# Reading an Interface: A Binder for the Flagellar Assembly Factor FliW

The target is flagellar assembly factor FliW from Solirubrobacteraceae, and the binder is a 72-residue miniprotein.

Target sequence: MSVTLNSPRFGVVEIEDDGVIEFPLGLIGIEGTRYALIGQDDSAFAWLHSLDDPSFALPVMNPWTVFVDYEVEISDSEAARVGLTEADTTSVYVTVRATERQEDCSVNLRAPILVTEDRRGYQVINEFDSAPLRAPLFPQNTSQQAETAQSAA
Starting binder, the first template: RYRIELPVDDVPVYVLDADGEILERLEYETPEEFRALAREVVGSPPMFRRLRRQLAELRRLARDDAWFRRFN

Structure prediction before any mutation:
């Protein structure tokens, strides 16, 4: 079986049943519970695309692509709230704030999205210390030094 | 308290040329091996050049998207 998505970004896409991710609690502020991850070959980024609202998709990435030491800790109450157990194997994604100025681009390390092997999705609160809501994706100091060197000419 | 381990099958580690094109995919089996390899390659100028191109493409696909403009 499959779901047909008419995406403004990708046109008509067929999503197989095993590509549908159910978010039983939805995403905060967004109606609907069915999503699919739509990626491009070799890209660090993917789209978490709503199947209930074709106009809505969030850019996401695997946080370890850039944040090698990233850790996720979920409190017992948070795990109970979403229904996660130690038996669940999960993939982890973080939303990307892809601003026009690249030095302002960031990812949300505080509220990762977990996808279980049986295709349940949950956005959870990461209790691990120092997980910022807006972690810069790119080095901040490099652009400053490059501008200074260029202006000397 | 639940810790989520790095999902070792989910994160490729690439060796890139100066332009950010993939030369080789490195293999690893454990989170510790991932961190050792990643310290050598993650955060390099070629990696950031590749990410910048991919972000530019992402923004181009979504430039007329009202949701995207509102949150980005």
């Amino acid at each position: 079986m499959s779901v047909t998505l008419n995406s403004p970004r990708f046109g008509v896409v067929e999503i197989e049943d095993d590509g549908v991710i159910e978010f039983p609690l939805g995403l905060i502020g967004i109606e609907g519970t069915r999503y699919a991850l739509i990626g491009q070959d070799d890209s660090a980024f993917a789209w978490l695309h709503s199947l209930d609202d074709p106009s809505f998709a969030l850019p996401v990435m695997n946080p370890w692509t850039v944040f090698v030491d990233y850790e996720v800790e979920i409190s017992d109450s948070e795990a109970a709230r979403v229904g996660l157990t130690e038996a669940d194997t999960t993939s982890v994604y973080v939303t990307v704030r892809a601003t026009e100025r690249q030095e302002d681009c960031s990812v949300n390390l505080r509220a990762p999205i977990l996808v279980t092997e049986d295709r349940r999705g949950y956005q959870v609160i990461n209790e691990f210390d120092s997980a910022p809501l807006r972690a810069p994706l790119f080095p901040q100091n490099t652009s400053q030094q490059a501008e200074t060197a260029q202006s000397a000419a | 308290r639940y810790r989520i381990e790095l999902p070792v099958d989910d994160v490729p580690v690439y060796v890139l040329d100066a332009d950010g094109e993939i030369l080789e995919r490195l293999e690893y089996e454990t989170p510790e091996e991932f961190r050792a390899l990643a310290r050598e390659v993650v955060g390099s100028p070629p990696m950031f050049r590749r990410l910048r191109r991919q972000l530019a493409e992402l923004r181009r696909l979504a430039r007329d998207d009202a949701w995207f403009r509102r949150f980005n």

The structures and effects described here are all computed, not measured; they are plausible but untested.

## The far end of helix 2

Trial 1. Leucine 61 sits near the end of the binder's helix 2. What happens with the mutation leucine 61 to glutamate?

Prediction: computed binding hardly moves, so the template stays as it was. Leu61 only grazes the target's Arg9, Phe10, Gln40 and Trp47. Glu61 packs against target Phe10 and hydrogen-bonds to target Trp47. The new polar contact perhaps makes up for the lost greasy surface.

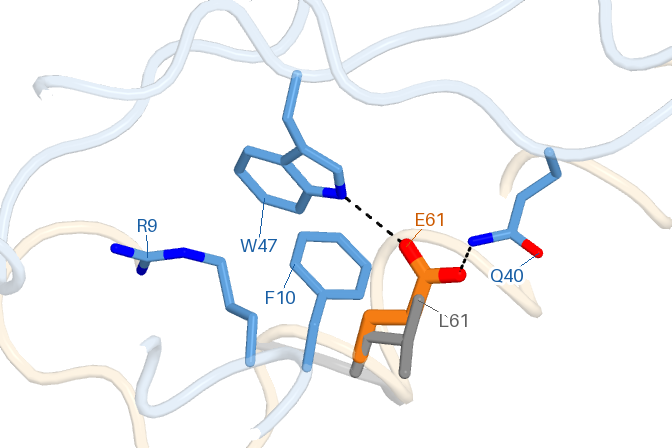
Close-up of leucine 61 to glutamate (old side chain gray, new one orange), with target residues Arg9, Phe10, Gln40 and Trp47 in blue. Throughout, dashed lines are the polar contacts of just the one model drawn; some don't hold up in repeat predictions, and the text doesn't count them.

Trial 2. Four mutations come together: glutamine 54 to alanine and leucine 55 to valine in helix 2, aspartate 65 to alanine in the loop after it, and phenylalanine 71 to threonine in helix 3. How does the set compare with the template?

Prediction: it ranks lower, and the template is kept. Gln54 gives up side-chain hydrogen bonds to the backbone of target Asp42 and Ala44. Val55 still reaches target Phe45, Cys105 and Phe138 but not Ala98. Ala65 cannot form the salt bridge Asp65 has with target Arg9, and residue 71 loses its backbone hydrogen bond to target Arg97. Lost polar pairing is a likely factor, but the trial cannot say which mutation matters most.

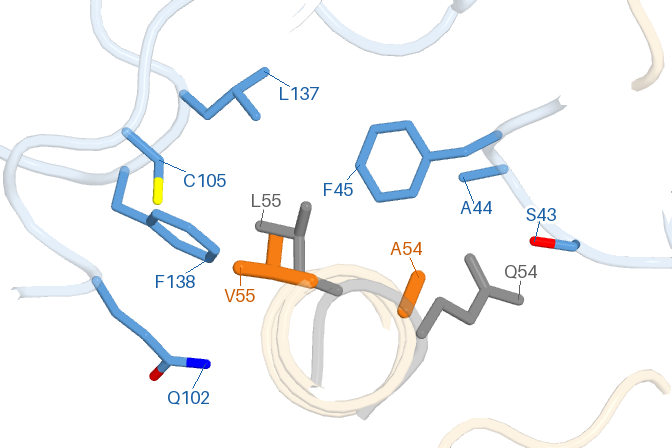
Close-up of glutamine 54 to alanine and leucine 55 to valine, with target residues Ser43, Ala44, Phe45, Gln102, Cys105, Leu137 and Phe138.

## The edge of strand 1

Trial 3. Arginine 3 lies in the binder's first strand. What does arginine 3 to tyrosine do?

Prediction: predicted affinity stays about level, and the template is unchanged. Arg3 forms salt bridges with target Glu71 and Glu73; Tyr3 has no charge to offer but still packs against Glu73. The ring's contact may offset the lost charge pairing.

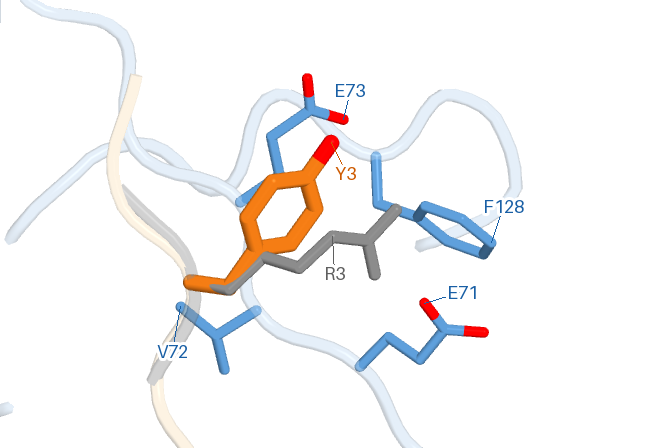
Close-up of arginine 3 to tyrosine, with target residues Glu71, Val72, Glu73 and Phe128.

## Along helix 2

Trial 4. Leucine 58 is in the second half of helix 2. Can tyrosine replace it?

Prediction: leucine 58 to tyrosine comes out behind the template, which stands. Leu58 nestles among the target's Phe45, Trp47 and Pro59. Tyr58 keeps the last two and gains Ala98 and a hydrogen bond to the backbone of target Ala57, but loses Phe45. Binder Phe68 also loses its contact with target Trp47. Tyrosine is probably too large or too polar to settle here as leucine does.

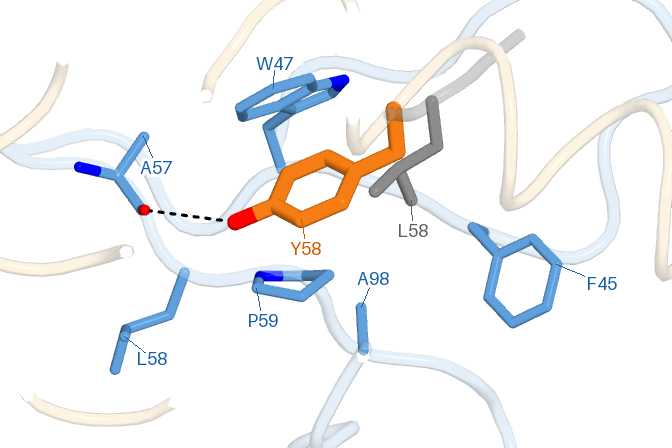
Close-up of leucine 58 to tyrosine, with target residues Phe45, Trp47, Ala57, Leu58, Pro59 and Ala98.

Trial 5. Arginine 52 is also in helix 2. What follows from arginine 52 to tyrosine?

Prediction: there is no real change in computed binding, and the template remains. Arg52's hydrogen bonds to target Gln102 disappear, yet Tyr52 still lies against Gln102 and Phe138. That shared packing may be what counts.

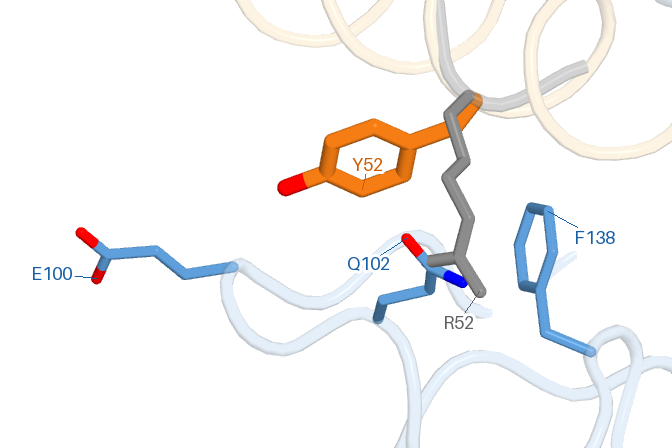
Close-up of arginine 52 to tyrosine, with target residues Glu100, Gln102 and Phe138.

Trial 6. Methionine 47 is near the start of helix 2. What does methionine 47 to phenylalanine do?

Prediction: predicted affinity increases, and Phe47 joins the template. Met47 makes only slight contact with target Thr65 and Val66, while Phe47 packs firmly on both. A bulky aromatic ring likely covers this patch better. Elsewhere, binder Ile4 gains target Val92 and Glu5 gains a backbone hydrogen bond to target Trp64, while Asp10 loses its hydrogen bond to target Ser91.

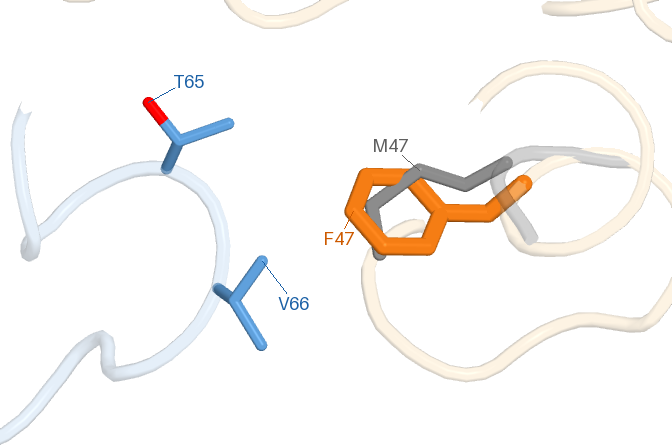
Close-up of methionine 47 to phenylalanine, with target residues Thr65 and Val66.

Trial 7. Arginine 49 is two positions further along. Does arginine 49 to lysine matter?

Prediction: it ranks level with the template, which carries on unaltered. Neither side chain has a lasting contact with the target, and both are positively charged, so little difference would be expected.

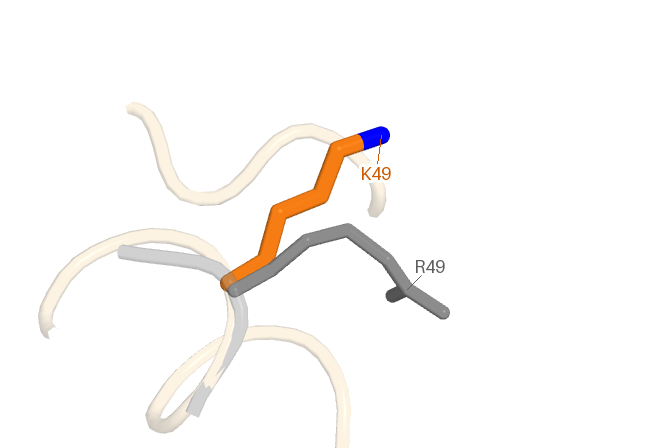
Close-up of arginine 49 to lysine; no target residue is close enough to be drawn.

## Strand 1 and both long helices

Trial 8. Four mutations are combined: arginine 3 to methionine in strand 1, alanine 38 to arginine in helix 1, and leucine 61 to glutamine and alanine 62 to proline in helix 2. What is the joint effect?

Prediction: computed binding goes down sharply, and none of the four is kept. Met3 loses the salt bridge to target Glu71, though it packs on Glu71, Glu73 and Phe128. Arg38 keeps target Val68 and adds Thr65. Gln61 trades target Phe10 for Arg9, and Pro62 trades Trp47 for Arg9 and Phe10. Proline often disturbs helices, which makes it a suspect, but nothing here isolates it.

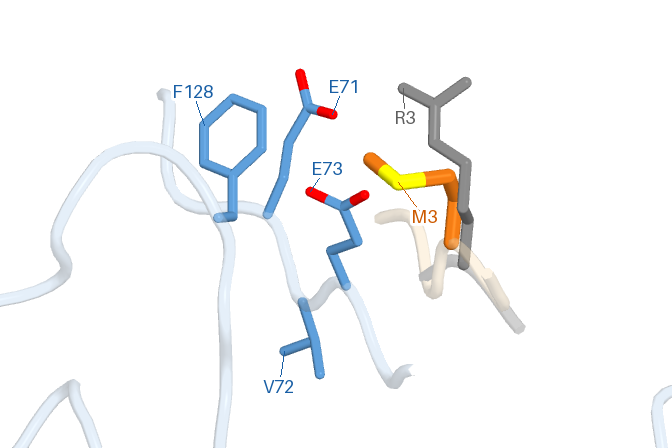
Close-up of arginine 3 to methionine, with target residues Glu71, Val72, Glu73 and Phe128.

## Helix 2 over the target's Phe45

Trial 9. Leucine 51 is in the middle of helix 2. What if leucine 51 becomes glutamate?

Prediction: predicted affinity is far lower, and the template stays. Leu51 packs between target Phe45 and Phe138. With Glu51 the model cannot place the binder reliably, so no new contacts can be read. A negative charge is likely a poor match for two greasy aromatic rings.

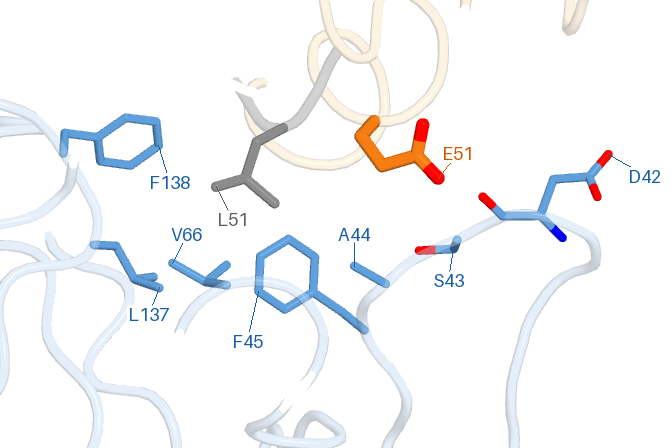
Close-up of leucine 51 to glutamate, laid onto the earlier design's pose, with target residues Asp42, Ser43, Ala44, Phe45, Val66, Leu137 and Phe138.

Trial 10. Another set of four: arginine 39 to glutamine in helix 1, valine 42 to isoleucine in the following loop, and glutamine 54 to methionine and alanine 62 to glutamate in helix 2. Where does it rank?

Prediction: lower than the template, which is retained. Gln39 lacks the salt bridge Arg39 makes with target Asp69. Ile42 holds target Val66 but not Val68. Met54 packs on target Ser43, Ala44 and Phe45 without the hydrogen bonds of Gln54, while Glu62 still touches Trp47. Binder Phe68 also loses target Trp47 and Ala98. Fewer polar pairings may contribute, but the blame cannot be divided.

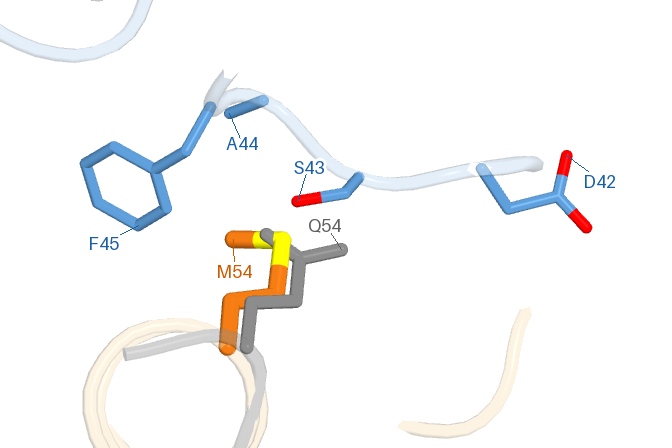
Close-up of glutamine 54 to methionine, with target residues Asp42, Ser43, Ala44 and Phe45.

Trial 11. Now position 54 alone: what does glutamine 54 to aspartate do?

Prediction: predicted affinity barely shifts, and Gln54 remains in the template. Asp54 still packs on target Ser43 and Phe45 and hydrogen-bonds to the backbone of Ala44; only the bond to Asp42's backbone goes. The retained polar contact may be enough.

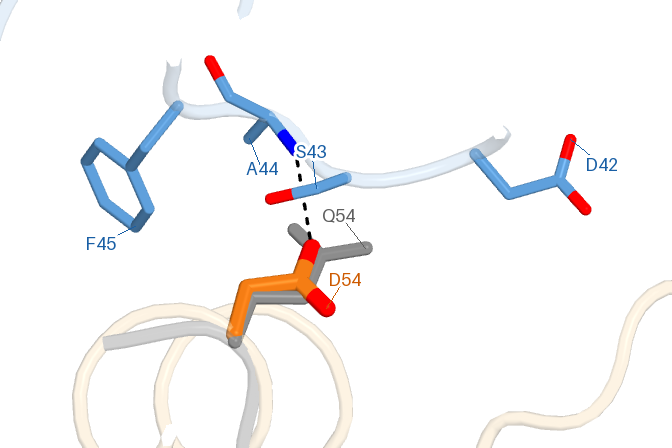
Close-up of glutamine 54 to aspartate, with target residues Asp42, Ser43, Ala44 and Phe45.

Trial 12. Next to it, what does leucine 55 to tyrosine change?

Prediction: the ranking is essentially the same, so Leu55 stays. Tyr55 keeps target Phe45, Ala98, Cys105 and Phe138, and adds Gln102 and a hydrogen bond to the backbone of Thr99. The contacts alone do not explain why these additions bring no gain.

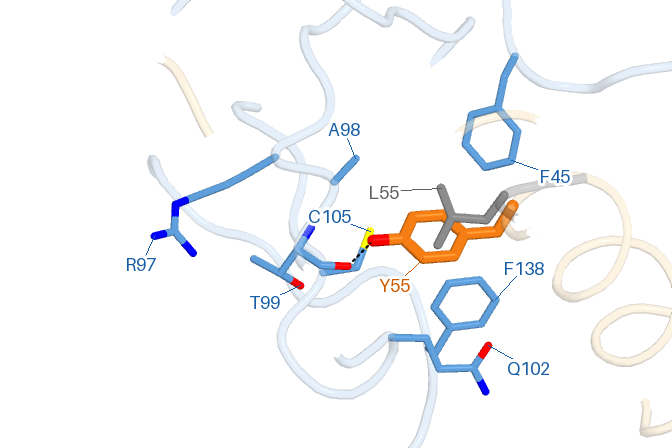
Close-up of leucine 55 to tyrosine, with target residues Phe45, Arg97, Ala98, Thr99, Gln102, Cys105 and Phe138.

## Strand 1 and the loop beside it

Trial 13. Isoleucine 4 is in strand 1. What does isoleucine 4 to tyrosine do?

Prediction: computed binding is about even, with the template unchanged. The backbone pairing with target Val72 survives, as does packing on Val72 and Leu114. Tyr4 exchanges target Trp64 and Val92 for Ile74 and Thr90, a swap that may roughly balance.

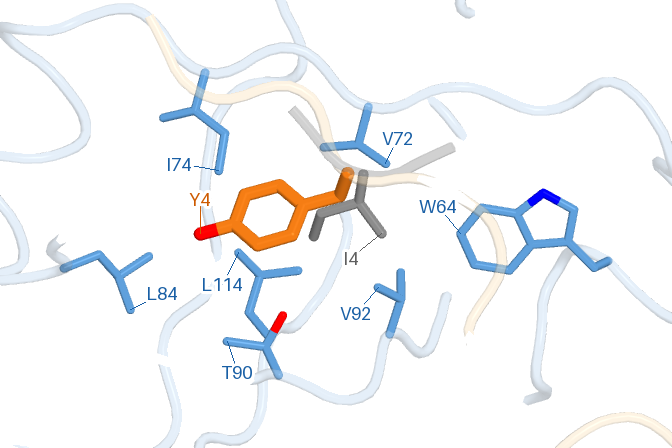
Close-up of isoleucine 4 to tyrosine, with target residues Trp64, Val72, Ile74, Leu84, Thr90, Val92 and Leu114.

Trial 14. And the smaller isoleucine 4 to valine?

Prediction: again no clear difference, and Ile4 stays. Val4 keeps the backbone pairing and target Val72, Val92 and Leu114, losing only Trp64. Binder Arg1 loses its salt bridge with target Glu73. Valine is greasy like isoleucine, which probably explains the tolerance.

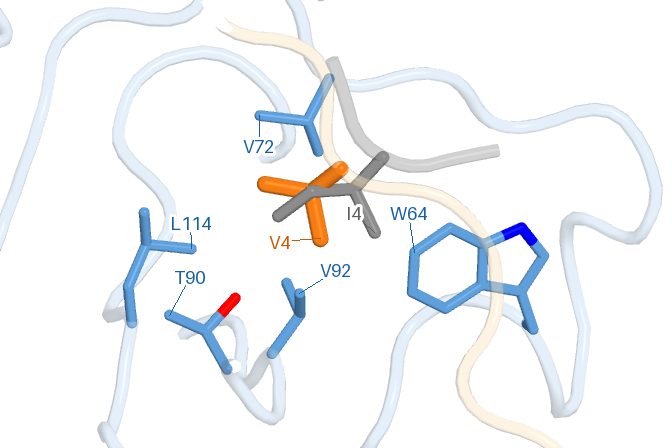
Close-up of isoleucine 4 to valine, with target residues Trp64, Val72, Thr90, Val92 and Leu114.

Trial 15. Valine 8 lies in the loop after the strand. What does valine 8 to glutamate do?

Prediction: predicted affinity is nearly unchanged, and the template holds. Both side chains pack on target Thr89, a residue whose mixed character may accept either.

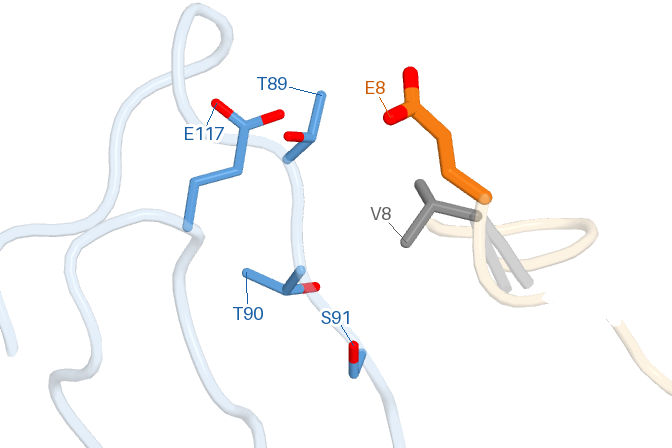
Close-up of valine 8 to glutamate, with target residues Thr89, Thr90, Ser91 and Glu117.

## Helix 1

Trial 16. Arginine 35 is in helix 1. Does arginine 35 to lysine alter the ranking?

Prediction: not noticeably, and Arg35 stays. Arg35 makes a salt bridge with target Asp69 and a hydrogen bond to the backbone of Val68; Lys35 merely packs on Val68. Keeping the positive charge near Asp69 may soften the loss.

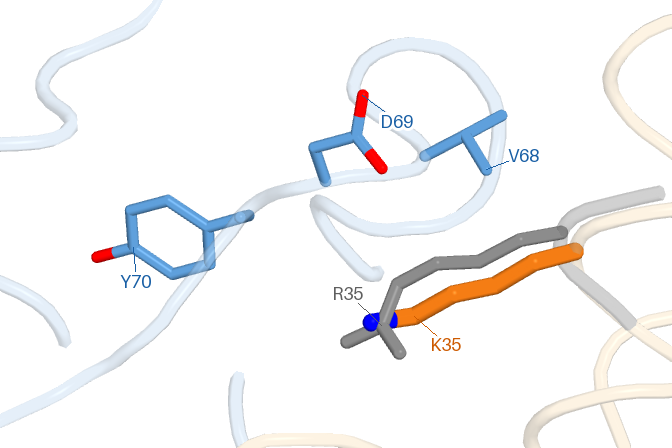
Close-up of arginine 35 to lysine, with target residues Val68, Asp69 and Tyr70.

## The loop and helix 2 together

Trial 17. Four mutations arrive at once: proline 7 to glutamine in the loop after strand 1, and proline 45 to alanine, arginine 50 to histidine and glutamine 54 to aspartate in helix 2. How do they fare?

Prediction: the set comes out ahead, and all four enter the template. Gln7 leaves target Trp64 and packs on Thr89 and Thr90, where a polar side chain plausibly suits polar neighbors. Residue 45 has no steady contact before or after. His50 loses Arg50's hydrogen bond to the backbone of target Asp42. Asp54 made little difference alone on this same template, so the gain probably needs one or more of the others; which one is unresolved.

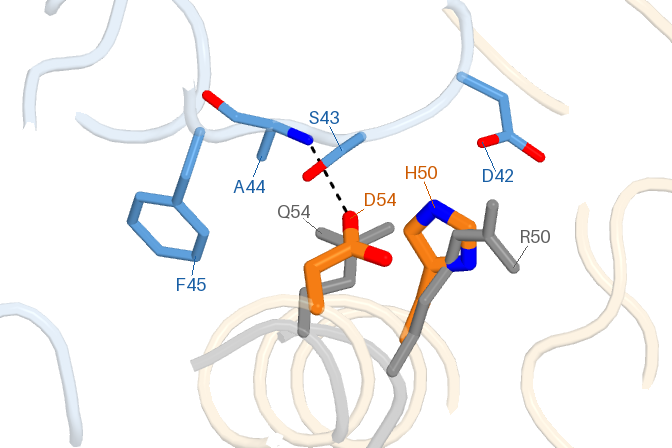
Close-up of arginine 50 to histidine and glutamine 54 to aspartate, with target residues Asp42, Ser43, Ala44 and Phe45.

## The final design

The last template is the overall best, and it ranks higher than the starting binder. It carries Gln7, Ala45, Phe47, His50 and Asp54.

Final sequence: RYRIELQVDDVPVYVLDADGEILERLEYETPEEFRALAREVVGSAPFFRHLRRDLAELRRLARDDAWFRRFN

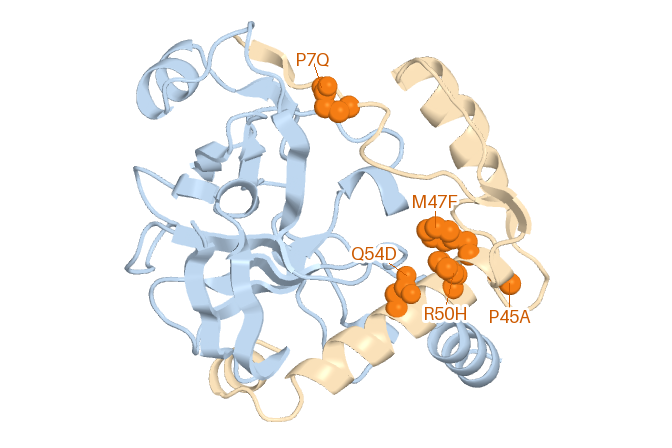
The whole final complex, target pale blue and binder pale orange, with the side chains that differ from the start as orange spheres.

## What this target wants from a binder

The predictions favor a greasy helix 2 laid over the target's Phe45, Trp47 and Phe138. Position 51 needs a hydrophobic side chain, and glutamate there is the clearest single change to avoid. Position 58 prefers leucine to tyrosine, while position 55 accepts either. Position 47 favors phenylalanine over methionine against target Thr65 and Val66.

Position 54 does well with a side chain that can hydrogen-bond to the backbone of target Ala44: glutamine and aspartate rank alike. Alanine and methionine appear there only in sets that rank lower, so the case against them is suggestive.

In strand 1, position 4 accepts isoleucine, valine or tyrosine, all of which keep the backbone pairing with target Val72. Position 3 tolerates arginine or tyrosine. Positions 8, 35, 49 and 52 also tolerate the single changes tried, even where a polar contact is lost.

Some advice stays tentative. Keeping Arg39 opposite target Asp69 and Asp65 opposite target Arg9 is sensible, and proline at position 62 looks risky, but each was changed only alongside others. Glutamine at position 7 is promising on the same terms.